Scientist: The target is a DUF1488 domain-containing protein from Caballeronia, possibly just one domain of it.

Target sequence: MTFCQIMTSKPEINANISADSASVSFIALSRNNAIQCIITRKALEQCFWVPAGASDARLLKALLDGYERISARAHRKFLAHPASSIRLDVIDFAS

Starting nanobody: QVQLVESGGGSVQAGGSLRLSCAASGNTSRVFTMGWFRQGPGKEREGVASILTVDSSTYYTDSVKGRFTISQDNAKNTIYLQMNSLKPEDTAMYFCAGKKGVSVRNLSPSAFEYWGRGTQVTVSS

Where is the site?

Colleague: It spans the target's N14–I17 strand, the flanking loops, and a helix face from D56 to L64. Numbering is sequential along each chain, with no antibody scheme. All structures and binding effects here are predictions and may be mistaken.

Scientist: The starting nanobody is our reference. What happens when we change it with V54L and V102D?

Colleague: V54 in CDR2 rests on target A57. V102 in CDR3 pairs backbones with target A15 and packs against A15 and L60. The variant ranks far lower, with no reliable pose. Burying aspartate's charge on that nonpolar patch is probably costly, though leucine may contribute.

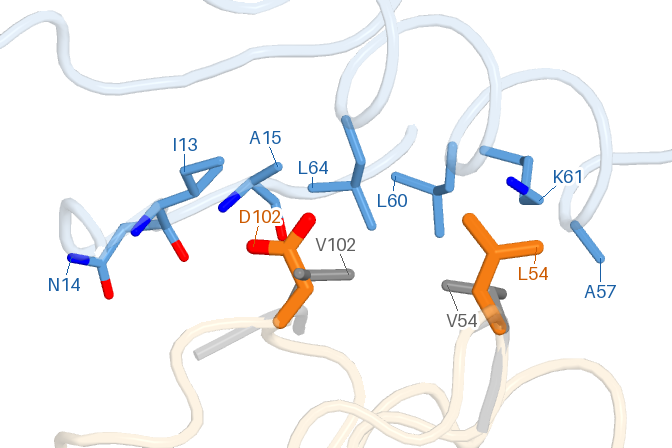
V102D and V54L overlaid on the reference pose, with old side chains gray, new ones orange, and target residues including A15, A57 and L60 blue. The close-ups each come from a single predicted structure, whose polar contacts are dashed; some don't hold up in repeat predictions, and the text doesn't count them.

Scientist: What about R30F with R105S?

Colleague: R30 in CDR1 forms a salt bridge with target D56 and hydrogen-bonds to the S18 and A19 backbone. R105 bonds to target K10's backbone and touches E12. Predicted binding is greatly impaired, and placement is uncertain. Neither replacement offers arginine's charge or reach, which may explain it.

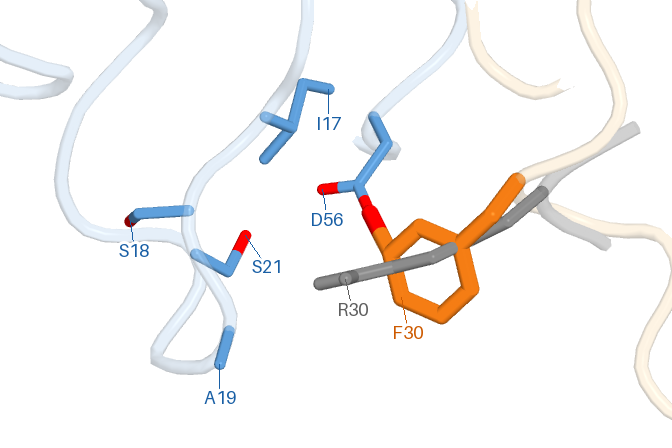
R30F beside target S18, A19 and D56.

Scientist: And G101A with V102I?

Colleague: G101 grazes target A15 and N16, while V102 sits on A15 and L60. The ranking is essentially unchanged, so the reference stays. Isoleucine keeps the backbone bond and contacts target L60 and L64, suggesting room for a slightly larger nonpolar group.

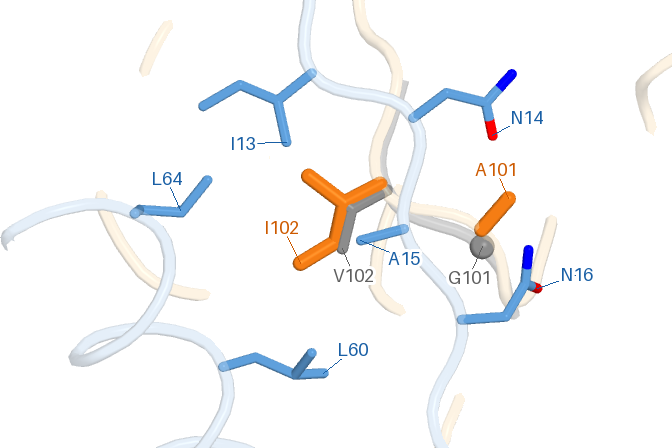
V102I and G101A near target A15, N16, L60 and L64.

Scientist: How do R30K and F32L fare?

Colleague: R30 bridges to target D56, and F32 lies against target I17, D56, A57 and L60. This variant ranks much lower and lacks a dependable pose. Keeping charge and hydrophobicity seems insufficient, so shape may matter at either position.

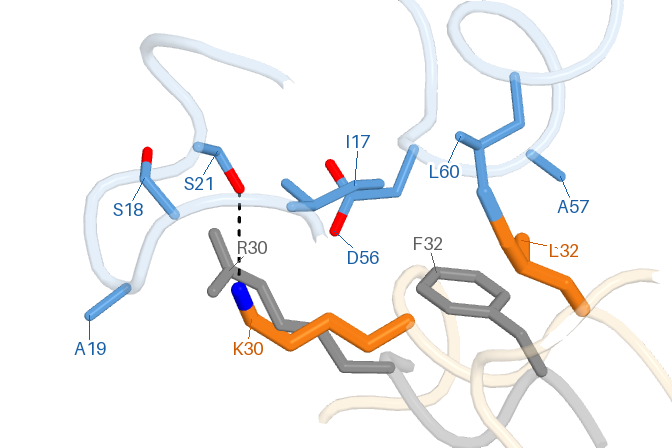
R30K and F32L near target I17, D56 and L60.

Scientist: What of V54P with D55K?

Colleague: V54 touches target A57, and D55 brushes target K10 and L64. The pair is predicted to impair binding severely, leaving no trustworthy contacts. Proline might distort CDR2, or lysine might repel nearby target lysines.

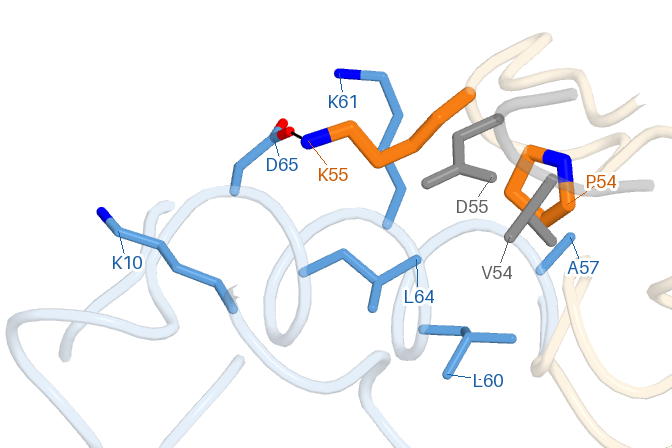
V54P and D55K near target K10, A57, K61 and L64.

Scientist: And R30Y with S103I?

Colleague: R30 holds target S18, A19 and D56, while S103 hydrogen-bonds to target E12 and N14. The variant ranks far lower, its pose unresolved. Losing those polar links is a plausible cause.

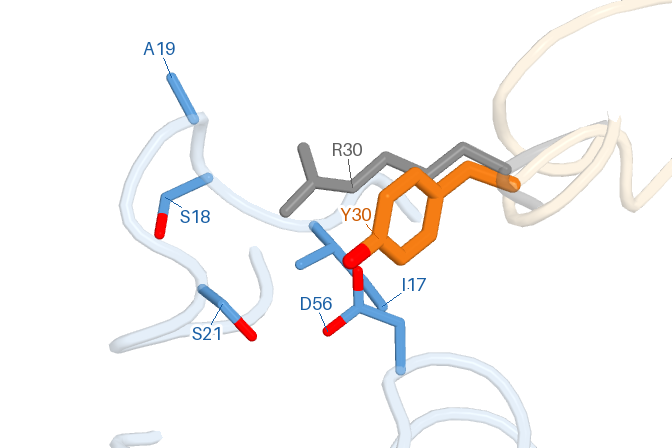
R30Y overlaid on the reference pose by target S18, A19 and D56.

Scientist: What do L52F and V54L do?

Colleague: L52 skims target L64, and V54 meets target A57. Modelled binding is greatly impaired, with no settled placement. Perhaps the extra bulk crowds the helix.

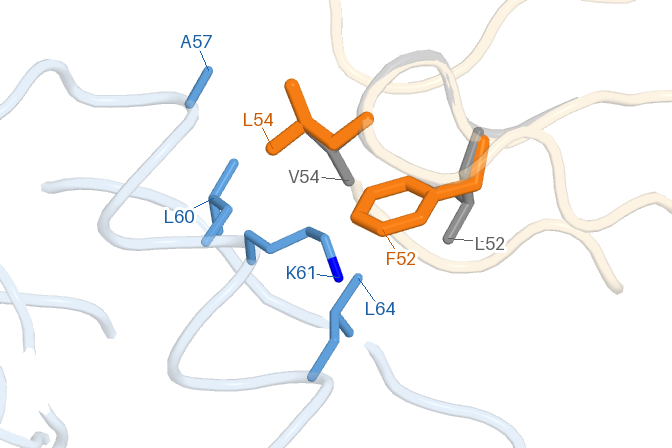
V54L and L52F overlaid on the reference pose by target A57 and L64.

Scientist: How about R30E with V102F?

Colleague: R30 pairs with target D56, and V102 fits against target A15 and L60. This ranks much lower, without a credible pose. Glutamate could repel D56, and phenylalanine could overfill the space between strand and helix.

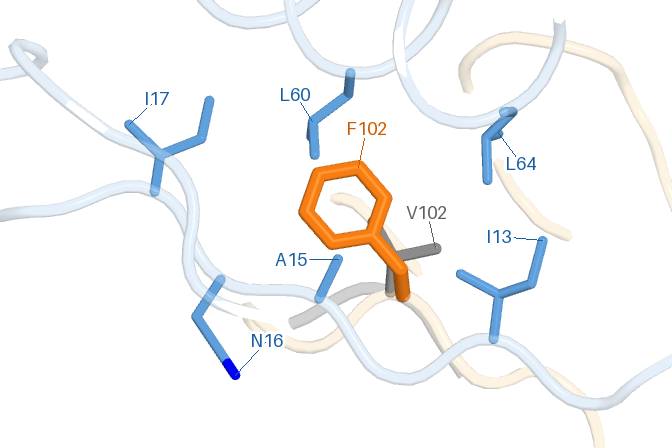
V102F overlaid on the reference pose by target A15, I17 and L60.

Scientist: And F32Q with V54L?

Colleague: F32 spans target I17 and the helix, where V54 also touches A57. A large impairment is predicted, and the pose is unclear. Glutamine probably covers this nonpolar surface poorly, but its effect cannot be separated from leucine's.

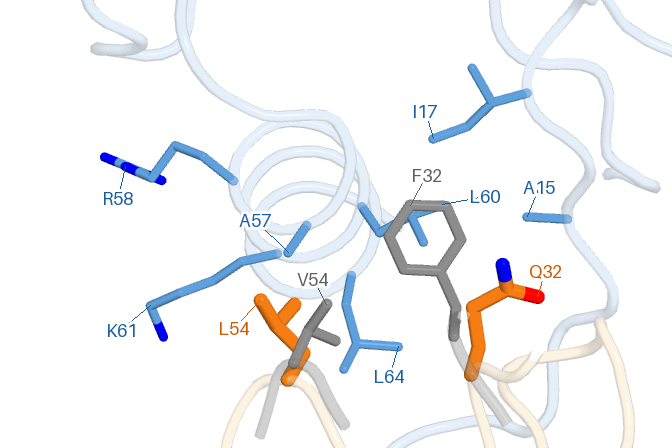
V54L and F32Q near target I17, A57 and L60.

Scientist: What about R30N with R105T?

Colleague: R30 reaches target S18, A19 and D56, and R105 reaches target K10 and E12. The variant ranks far lower and cannot be placed reliably. Shorter, neutral side chains may fail to reach those partners.

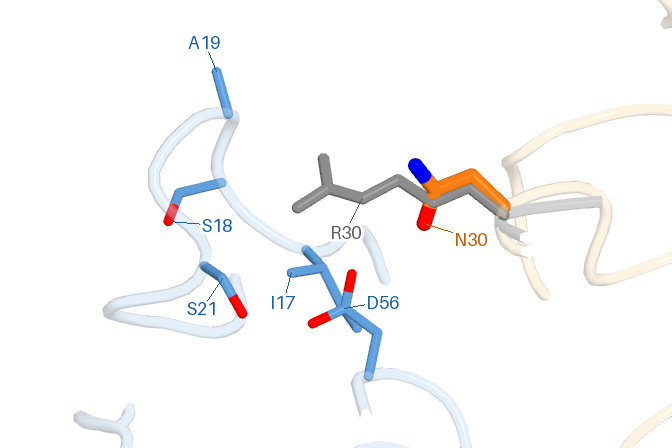
R30N overlaid on the reference pose by target S18, A19 and D56.

Scientist: How do K100S and V102A compare?

Colleague: K100 grazes target N16, and V102 contacts target A15 and L60. The variant ranks higher and becomes the reference. Alanine retains the packing and backbone bond. Binder V54 gains target L60, while binder S103 loses its bond to target N14. Smaller side chains may ease the fit, though neither change is isolated.

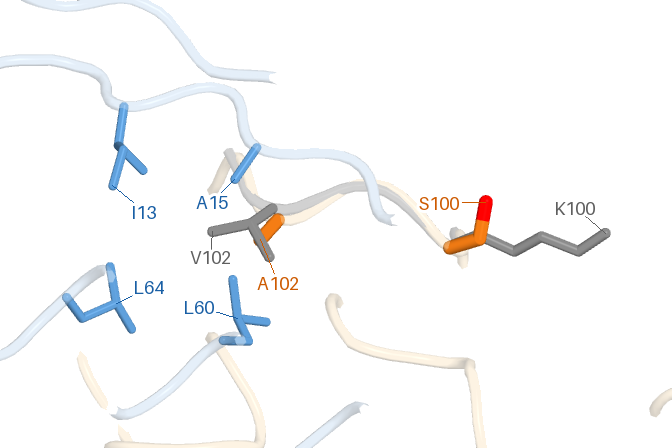
V102A and K100S with target A15, L60 and L64.

Scientist: From there, what about A102S with S103L?

Colleague: A102 pairs with target A15, and S103 bonds to target E12 and touches N14. This ranks lower. S102 now bonds to target N16, while L103 takes over the A15 backbone bond and packs against target A15, L60 and L64. Binder G101 pairs with target I17. The loop apparently slips by one residue, perhaps explaining why binder R30, F32 and V54 lose contacts.

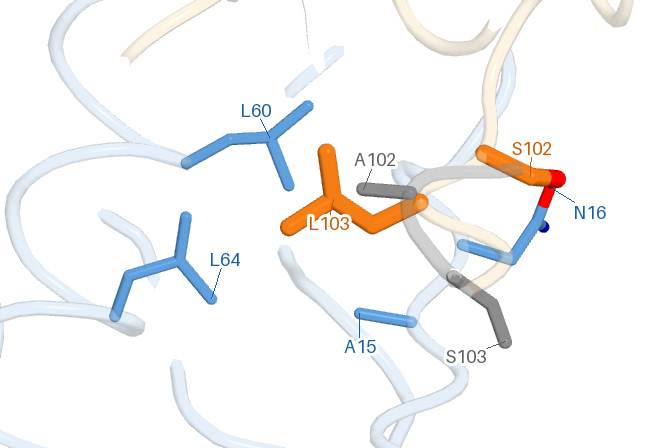
S103L and A102S near target A15, N16 and L60, with the old binder overlaid on the new pose.

Scientist: And G101N with A111S?

Colleague: G101 only skims target A15 and N16, and A111 has no lasting target contact. The pair is predicted to improve binding, and both changes enter the reference. N101 hydrogen-bonds to target N14, N16 and the A15 backbone. S111 still makes no stable contact, so asparagine is the likelier contributor.

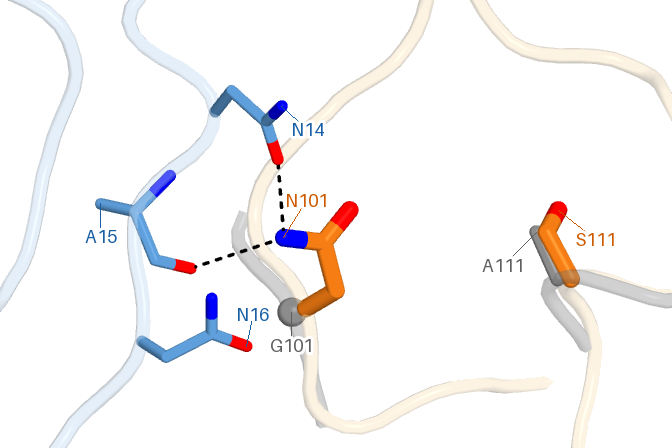
G101N and A111S with target N14, A15 and N16.

Scientist: What happens with V54I and N101G?

Colleague: V54 rests on target A57 and L60, and N101 bonds along the target strand. The variant ranks lower. Isoleucine keeps valine's partners, but glycine loses the strand bonds. Binder S103 and R105 lose hydrogen bonds to target E12, although R105 gains a salt bridge there and binder L52 meets target I13. This supports a role for N101 without proving it.

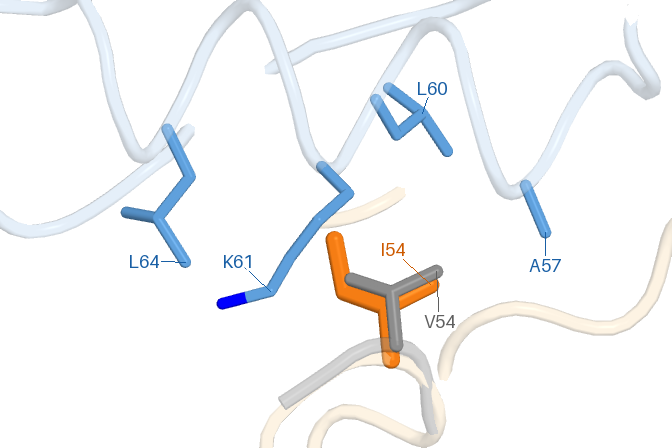
V54I beside target A57 and L60.

Scientist: How about F32Y with S103K?

Colleague: F32 contacts target I17, D56, A57 and L60, and S103 bonds to target E12. Predicted binding is sharply impaired. Tyrosine loses the D56 contact, and lysine touches target N14 without bonding to E12. The added hydroxyl or the longer lysine may fit poorly, but these modest contact losses don't explain so large a drop.

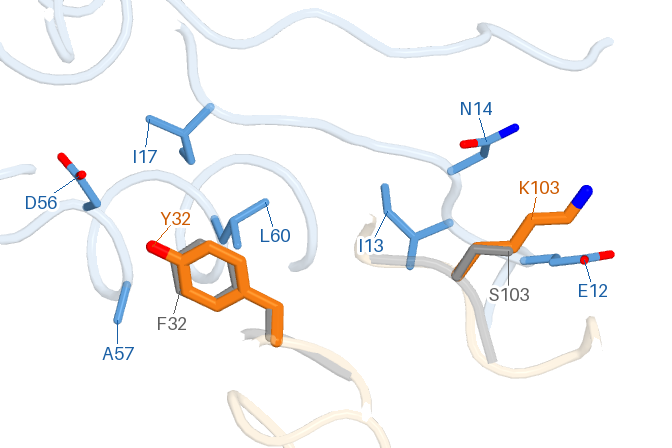
F32Y and S103K near target E12, N14, I17 and D56.

Scientist: And F32L with D55N?

Colleague: F32 sits between target strand and helix, and in this reference D55 leans on target L64. The variant ranks far lower. L32 scarcely reaches target I17 and L60, and N55 only brushes L64. Binder R30 loses target A19, and binder S103 its E12 bond. Leucine probably underfills the ring's space, though D55N may also matter.

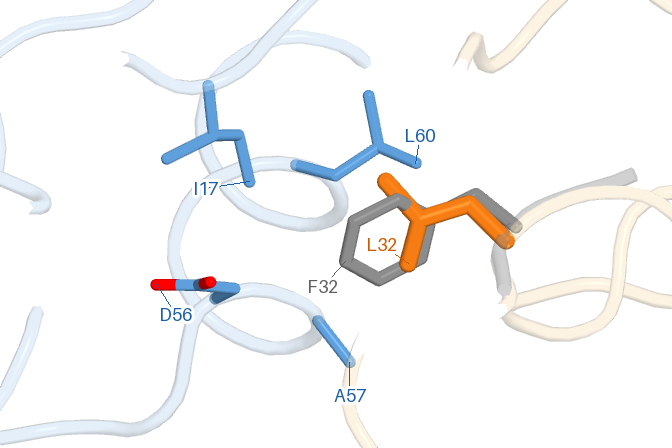
F32L beside target I17, D56, A57 and L60.

Scientist: What about S103N with V104I?

Colleague: S103 bonds to target E12 and touches N14, while V104 grazes E12. This variant ranks higher and becomes the reference. N103 still touches N14, I104 has no persistent contact, and the E12 hydrogen bonds from binder positions 103 and 105 disappear. The contacts don't explain the gain.

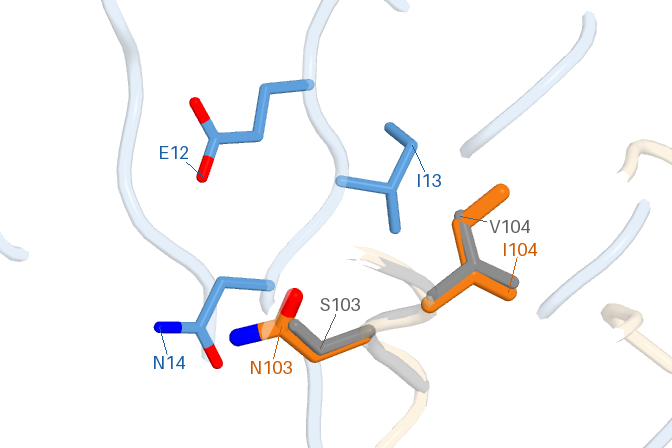
S103N and V104I near target E12, I13 and N14.

Scientist: Which design is best overall?

Colleague: That one, carrying K100S, G101N, V102A, S103N, V104I and A111S. It ranks far higher than the start, with a confidently predicted interface.

Final sequence: QVQLVESGGGSVQAGGSLRLSCAASGNTSRVFTMGWFRQGPGKEREGVASILTVDSSTYYTDSVKGRFTISQDNAKNTIYLQMNSLKPEDTAMYFCAGKSNANIRNLSPSSFEYWGRGTQVTVSS

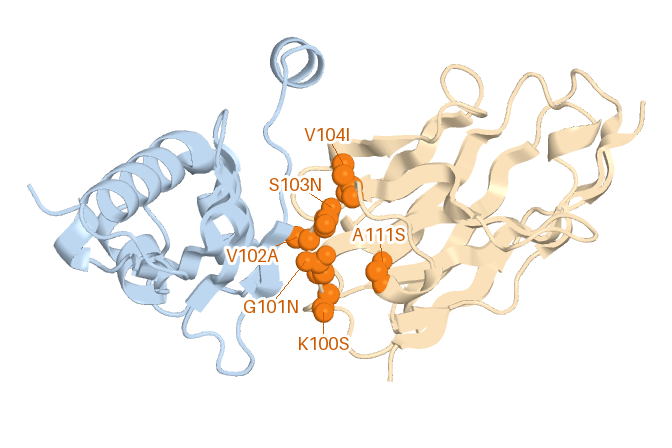
The final complex, with the target pale blue, the binder pale orange and changed side chains as orange spheres.

Scientist: So what does this target want from a binder?

Colleague: The predictions favor arginine at binder position 30, linking target D56 to the S18–A19 backbone, and phenylalanine at 32, covering target I17, A57 and L60. Along the strand, they favor asparagine at binder 101 for hydrogen bonds, a compact nonpolar residue at 102 paired with target A15, and a modest, neutral polar residue at 103 beside target N14. Binder L52, V54 and D55 line the helix, and R105 rests on target E12.

They argue against replacing binder R30 or F32, putting aspartate or an aromatic ring at 102, using large nonpolar residues or lysine at 103, or placing leucine or proline at 54. Because the changes come in pairs, each individual preference remains an inference.